Scientist: The target is DNA polymerase III subunit delta, possibly just one domain of it: MLDVMTLIRNLRRPSLLARAARFGADDYRRETMLPRLLKTEKLPRPAAAVMALLDLEAAVEDQRRAQTGDYSPARHVELLIAITGEARMLSASALRAV

The starting design is an antibody Fv: VH: QVQLQQSGPRLVRPSQTLSLTCAISGDSVSSSSAGWSWIRQSPSRGLEWLGRTFPFSSLLNEYAVSVKSRITVNPDTSRNQFTLQLNSVTPEDTALYYCARGDEDSDDDSFDYWGQGTLVTVSS VL: QSALTQPASVSGSPGQSITISCTGTSSDVGGSNDVTWYQQHPDKAPKVLLYYVNKRASGVSSRFSGSKSGNTASLTISGLQAEDQADYHCSSSTLLNPVVFGGGTKLTVL

Predicted complex (target, then binder):
């Protein structure tokens, strides 16, 4: 079964990137960010959004570790902001549904 | 080899501001490969991470919830050091204070270099 | 009031194996492989023993090993020696939450 919160919790990044994600997530708005990041007109539900964002983030992380000239720190932070923002929404929904 | 040397007062009265300094050698406080933290230790609470500064922007400074209303951590690039300010101290702030370096080239949030420690007593 | 729970003390005799636990929640230890163990001798700063649950820092004896199951990480010291007498601290962080420490464990070698 899909357990996106476990995938998010297992995501490890340098503390600066993690801090930037937590900082930026306070102002995260899925209506403006997900169409640009996922190149989609329909807003997926949080679990599906996280799965798509994690796939994109993995590719950017590979660029960071390979030290290629294609790596964009700004794009990496934007993906992590969205992942963090969606994870917060998933956690909030789980608390209410109980 | 990275070394962290602490300085500051050992006795502070309640309601005053605790100020400590950590001087860095063998690395730069402005290095993109490092984050700079203050950690304290007491018998009742053990180790407690207080806050961290990064070289790029003070907007990214991060503080523990327990102290965030009273704490400031600032880099000083001209002296290659960083400081702790903890306002409105009480006897509960009595502890052994450490500065510490975190490696930003690594994916873990561990502290690879520590200062020698400064025992600060808050009492009348 | 530490975020992670460690036993206050453990003891063992030379040559024995001992295990120190570090228990948190799904928001820290249970949700992360970013678990670090520090050794601290009297009047000295902590130093990293293990990081990423079970990876030894440079120069650390293979007598030190780590594991994690659910919300609990464990440090095991085999072949206990007198110089292992120290305080041991665990820490953990996640993408969502900054680093938190355990309360520390005093190891006594009898």
């Amino acid at each position: 079964m899909l357990d996106v919160m476990t995938l998010i919790r297992n995501l490890r990044r340098p503390s600066l990137l993690a801090r930037a994600a937590r900082f930026g997530a306070d102002d995260y708005r899925r209506e403006t960010m997900l169409p640009r990041l996922l190149k989609t007109e329909k807003l997926p539900r949080p679990a599906a959004a996280v799965m798509a964002l994690l796939d994109l983030e993995a590719a950017v992380e590979d660029q960071r570790r390979a030290q290629t000239g294609d790596y964009s720190p700004a794009r990496h932070v934007e993906l992590l902001i969205a992942i963090t923002g969606e994870a917060r929404m998933l956690s909030a929904s789980a608390l209410r549904a109980v | 080899q990275v070394q962290l040397q602490q300085s500051g007062p050992r006795l502070v009265r309640p309601s005053q501001t605790l100020s400590l300094t950590c001087a860095i050698s063998g690395d730069s406080v402005s290095s993109s490969s490092a984050g700079w933290s203050w950690i304290r230790q007491s018998p009742s609470r053990g180790l407690e991470w207080l806050g961290r500064t990064f070289p790029f922007s003070s907007l990214l400074n991060e503080y523990a919830v327990s102290v965030k209303s009273r704490i400031t951590v600032n880099p000083d690039t001209s002296r290659n050091q960083f400081t702790l300010q903890l306002n409105s101290v009480t006897p509960e702030d009595t502890a052994l204070y450490y500065c510490a370096r975190g490696d930003e080239d690594s994916d873990d949030d561990s502290f690879d270099y520590w200062g020698q420690g400064t025992l600060v007593t808050v009492s009348s | 009031q530490s975020a992670l729970t460690q036993p206050a003390s453990v003891s063992g005799s030379p040559g024995q194996s001992i295990t120190i636990s570090c228990t948190g929640t799904s928001s820290d230890v249970g949700g992360s492989n970013d678990v670090t163990w520090y050794q601290q001798h009297p009047d000295k700063a902590p130093k990293v023993l293990l990081y990423y649950v079970n990876k030894r820092a440079s120069g650390v004896s293979s007598r030190f090993s780590g594991s994690k199951s659910g919300n609990t990480a464990s440090l095991t010291i085999s072949g206990l020696q007198a110089e292992d007498q120290a305080d041991y601290h665990c820490s953990s962080s996640t993408l969502l939450n900054p680093v938190v420490f355990g309360g520390g464990t005093k190891l006594t070698v009898l």

How does it sit on the target?

Colleague: Nothing here is measured: the structures and all effects on binding are a model's predictions. Antibody residues carry HC or LC for heavy or light chain, and the rest are the target's. Numbering is sequential along each chain.

The site mixes arginines with hydrophobic helical surface. HC F54 lies against S15, L16 and R19, LC L95 against A18, and LC L96 against T84 and A87. HC E62 forms a salt bridge with R22, and HC D107 pairs with R64 and R65.

Scientist: What happens with HC E104F in CDR-H3 and LC L95W in CDR-L3?

Colleague: The pair is predicted to bind worse, so the start remains the running best. HC E104 hydrogen-bonds to S15 and the L16 backbone, which a phenylalanine side chain cannot do, and tryptophan may crowd A18. The variant has no reliable pose, and either change could be responsible.

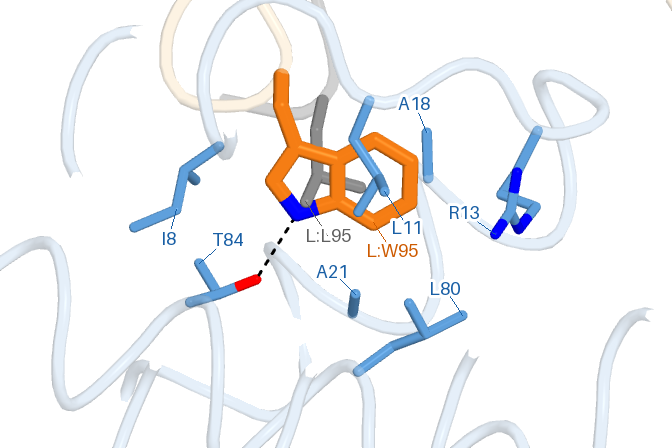
LC L95W near I8, A18 and L80, with the old side chain gray, the new one orange and target residues blue. The close-ups each come from a single predicted structure, whose polar contacts are dashed; a bond that most other predictions lack is treated as absent in the text.

Scientist: And LC S32G in CDR-L1 with LC N97S in CDR-L3?

Colleague: This design is predicted to bind better and becomes the running best. LC S32 only grazes R9, while the glycine also brushes N10 and R12. LC 97 stays at the edge of R22, and LC L96 gains packing against I8. Smaller side chains may let the loops settle closer, though neither change is isolated.

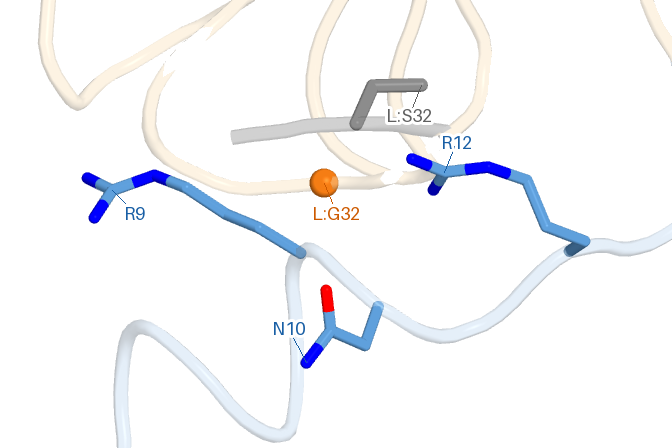
LC S32G beside target R9, N10 and R12.

Scientist: What about HC S106N, LC S27T and LC L96F together?

Colleague: They are predicted to weaken binding greatly and are dropped. The serines only skim P14 and R9 respectively, whereas LC L96 nestles against I8, T84 and A87. A rigid ring might fit poorly there, but with three changes and no dependable pose, that is conjecture.

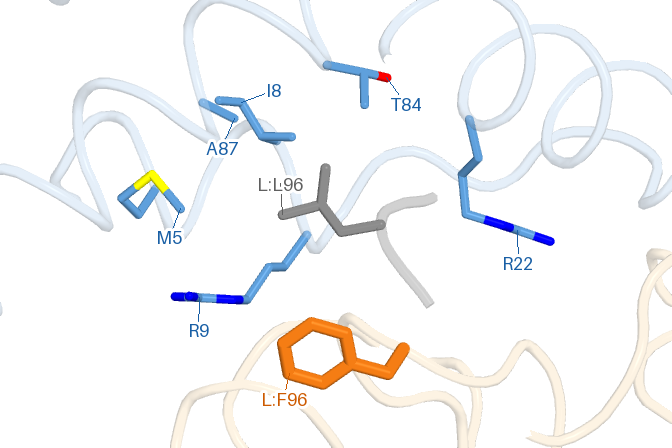
LC L96F laid onto the earlier design's pose, near target I8, T84 and A87.

Scientist: How does HC F54N in CDR-H2 fare with LC G32Y?

Colleague: It is predicted to bind far worse, so neither is kept. Asparagine removes the ring that covers S15, L16 and R19, and tyrosine adds bulk near R9, N10 and R12. Either could hurt, and the new contacts are too uncertain to read.

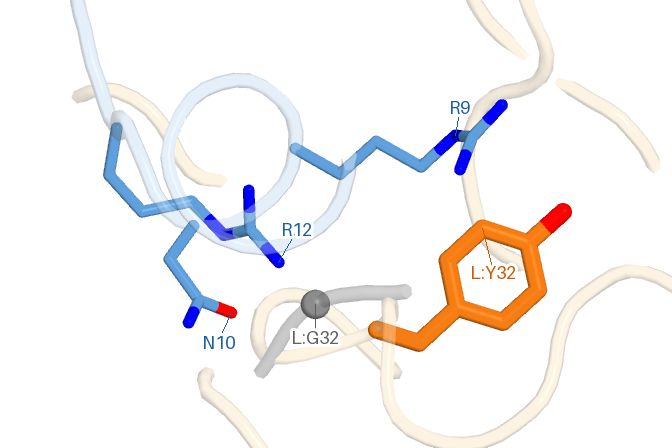
LC G32Y laid onto the earlier design's pose, with target R9, N10 and R12.

Scientist: Suppose both changes are in CDR-H2: HC F54H and HC L59W.

Colleague: Much weaker binding is predicted, and the running best stands. Histidine offers L16 a more polar ring, while tryptophan enlarges a residue that only just reaches R19 and F23. Without a trustworthy pose, I cannot apportion the loss.

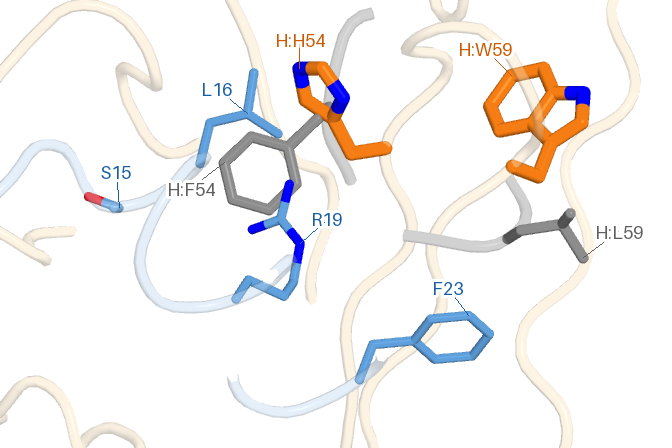
HC F54H and HC L59W with target S15, L16, R19 and F23.

Scientist: What does HC D108S do alone, in CDR-H3?

Colleague: It is predicted to strengthen binding and is carried forward. The aspartate has no steady partner; the serine lightly touches S15, and neighbouring HC D107 picks up packing against R13. Removing an unpaired charge from this acidic loop may ease internal repulsion or the cost of shedding water.

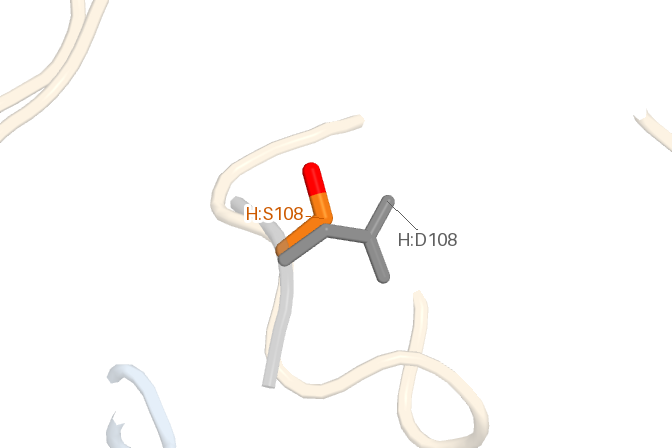
HC D108S, with no target residue close enough to draw.

Scientist: And HC L59Y by itself?

Colleague: That step is predicted to bind far worse and is discarded. Leucine's slight contact with R19 and F23 hardly explains so large a loss, and the variant cannot be placed reliably. Both aromatic replacements here accompany large losses, so space may be limited.

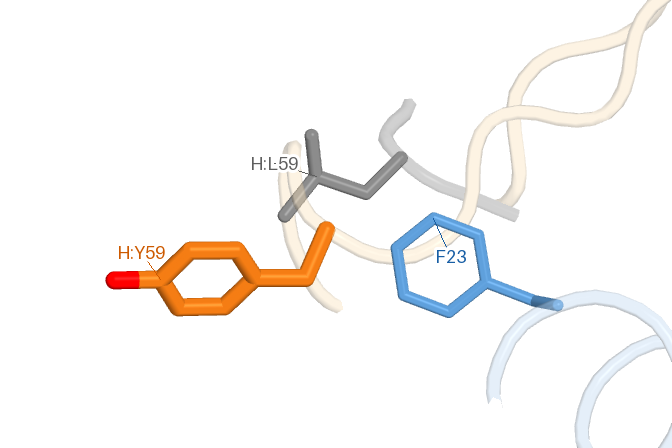
HC L59Y beside target F23.

Scientist: What about HC N61D, in the same loop?

Colleague: Predicted binding is about the same, and the running best keeps asparagine. Both residues hydrogen-bond to R19 through their backbone, which may be why the added charge matters little.

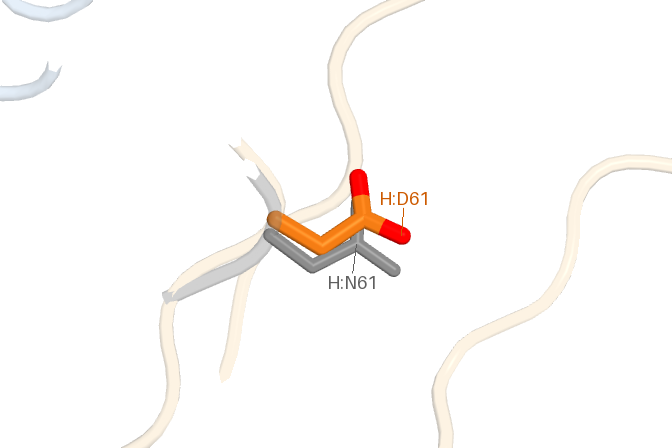
HC N61D, with no target residue within drawing range.

Scientist: Now take HC F54N with LC T94D and LC S97T.

Colleague: The combination is predicted to bind better, and all three enter the running best. In CDR-L3, LC T94 rests against R9; aspartate keeps that contact and adds a salt bridge to R9 and a backbone hydrogen bond to R22. LC T97 grazes R9 as well as R22.

Meanwhile HC N54 gives up the ring's packing and merely brushes L16, and a backbone bond to R19 shifts from HC L60 to HC T53. The salt bridge plausibly drives the gain, but this step does not isolate it.

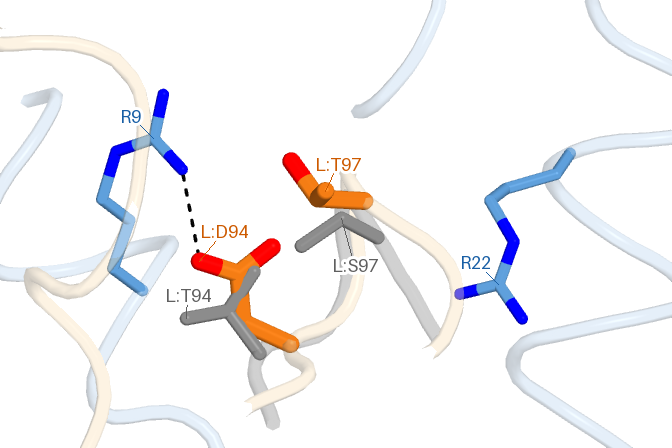
LC T94D and LC S97T with target R9 and R22.

Scientist: What follows from LC T97P?

Colleague: Binding is predicted to weaken sharply, so threonine stays. Its faint contacts with R9 and R22 do not explain that, and no clear pose emerges. Proline restricts the backbone and, next to LC P98, may distort CDR-L3.

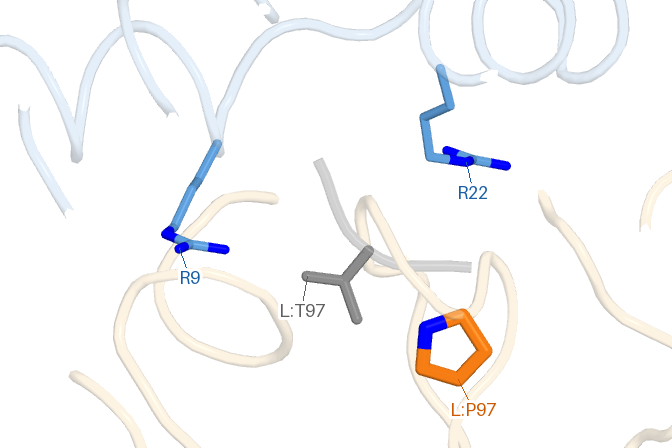
LC T97P laid onto the earlier design's pose, near target R9 and R22.

Scientist: And LC D94E?

Colleague: It is predicted to bind much worse and is set aside. Aspartate pairs with R9 while its backbone bonds to R22. Glutamate keeps the charge but is one carbon longer, so reach probably matters, although its placement is unresolved.

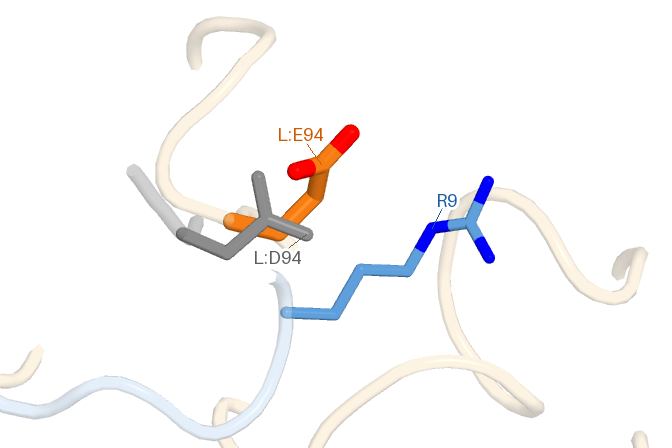
LC D94E beside target R9.

Scientist: How about HC S106D in CDR-H3 with LC D94R?

Colleague: Together they are predicted to weaken binding severely, and neither is retained. HC S106 only skims P14 and S15, while LC D94R replaces a partner of R9 with a like charge. Repulsion is a reasonable inference, but there is no reliable pose, and the HC change may contribute.

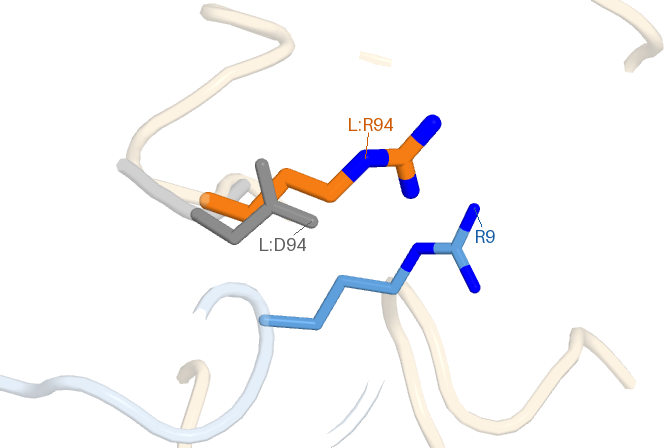
LC D94R beside target R9.

Scientist: What does HC N54F do?

Colleague: It is predicted to strengthen binding, giving a new running best. Where asparagine scarcely reaches L16, phenylalanine covers S15, L16 and R19, and HC L60 regains its backbone bond to R19. The ring probably buries nonpolar surface, which suggests the earlier gain with HC F54N comes from the accompanying LC pair.

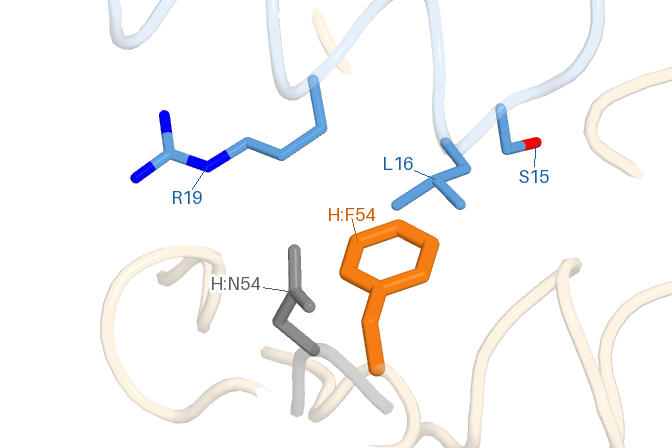
HC N54F with target S15, L16 and R19.

Scientist: And LC Y52D, in CDR-L2?

Colleague: This variant is predicted to bind worse, so tyrosine remains. Its packing against R12 gives way to a backbone hydrogen bond, with no salt bridge, although LC D34 now leans on R12. This arginine seems better served by an aromatic surface here than by an acid.

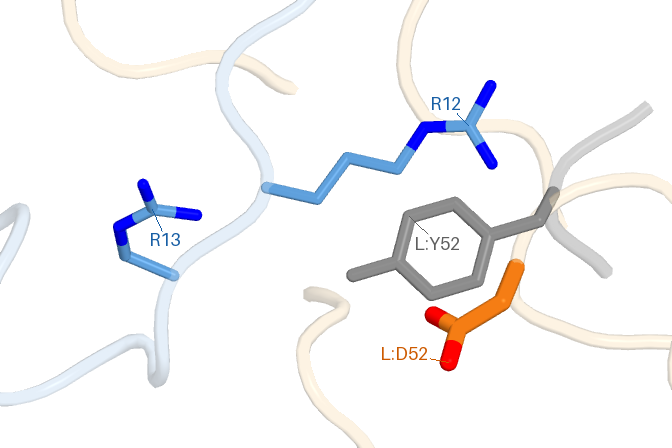
LC Y52D near target R12 and R13.

Scientist: What if CDR-L3 takes LC L95Y, LC T97W and LC P98Q?

Colleague: Far weaker binding is predicted, and all are dropped. LC L95 fits against I8, A18 and L80, LC T97 grazes R22, and LC P98 rests on it. Large rings may crowd the site and losing proline may loosen the loop, but no dependable pose separates these possibilities.

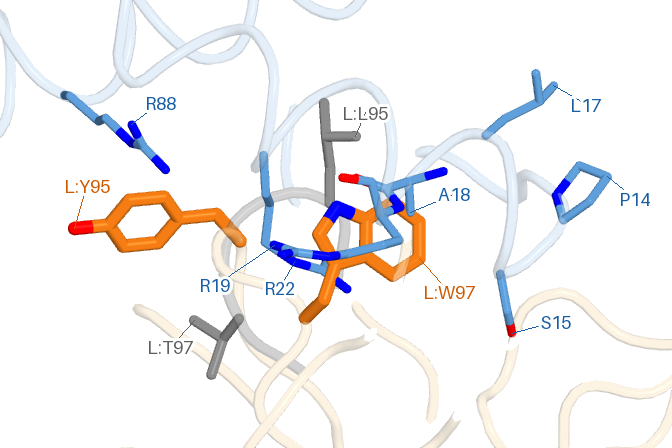
LC L95Y and LC T97W laid onto the earlier design's pose, near target A18, R19 and R22.

Scientist: And HC D109Y with LC D28Y and LC P98Q?

Colleague: That design is predicted to bind far worse, leaving the running best unchanged. It replaces side chains that hydrogen-bond to S15, form a salt bridge with R9 and lie against R22, respectively. Any of those losses could matter, and the new arrangement is uncertain.

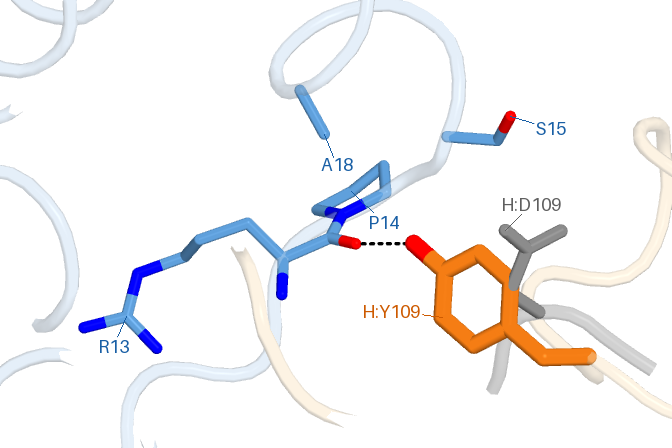
HC D109Y near target R13, P14, S15 and A18.

Scientist: What about HC D107Y, in CDR-H3?

Colleague: The change is predicted to weaken binding and is not kept. Aspartate contacts R13 and P14 and forms a salt bridge with R64, despite nearby E61. Tyrosine lies against R12 and P14 and offers R64 only a hydrogen bond. The charge pair apparently outweighs any repulsion from E61.

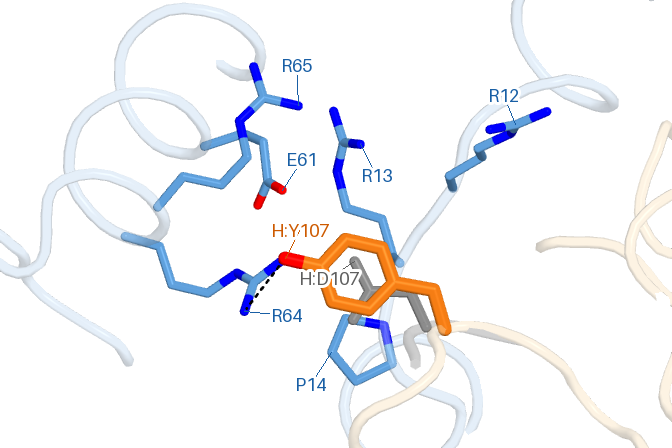
HC D107Y among target R12, R13, P14, E61, R64 and R65.

Scientist: Which design ranks highest overall?

Colleague: The one carrying HC D108S, LC S32G, LC T94D and LC N97T relative to the start. It is predicted to bind far better than the start, with a confidently modelled interface: VH: QVQLQQSGPRLVRPSQTLSLTCAISGDSVSSSSAGWSWIRQSPSRGLEWLGRTFPFSSLLNEYAVSVKSRITVNPDTSRNQFTLQLNSVTPEDTALYYCARGDEDSDSDSFDYWGQGTLVTVSS VL: QSALTQPASVSGSPGQSITISCTGTSSDVGGGNDVTWYQQHPDKAPKVLLYYVNKRASGVSSRFSGSKSGNTASLTISGLQAEDQADYHCSSSDLLTPVVFGGGTKLTVL

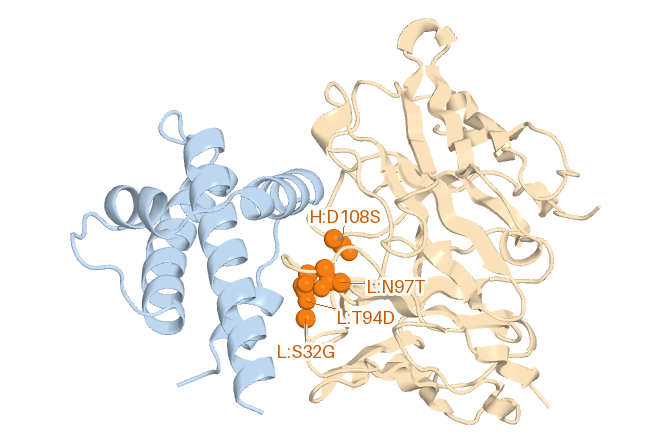
The whole final complex, with the target pale blue, the binder pale orange and side chains that differ from the start as orange spheres.

Scientist: So what does this target want from a binder?

Colleague: The predictions favor acids placed where they can pair with arginines: LC D94 and LC D28 with R9, HC D107 with R64, and HC E62 with R22. They favor rings at HC F54, over S15, L16 and R19, and at LC Y52, against R12. Leucines at LC 95 and LC 96 cover the patch around I8, with LC P98 against R22 and HC D109 bonded to S15. Small residues appear to suit the margins at HC 108, LC 32 and LC 97.

Negative charge alone is not enough: the predictions disfavor aspartate at HC 108 or LC 52, and glutamate at LC 94. They also argue against tyrosine at HC 59 or HC 107 and proline at LC 97. Arginine at LC 94 and aromatics at LC 32, LC 95 or LC 96 look risky too, though that evidence comes only from combined changes.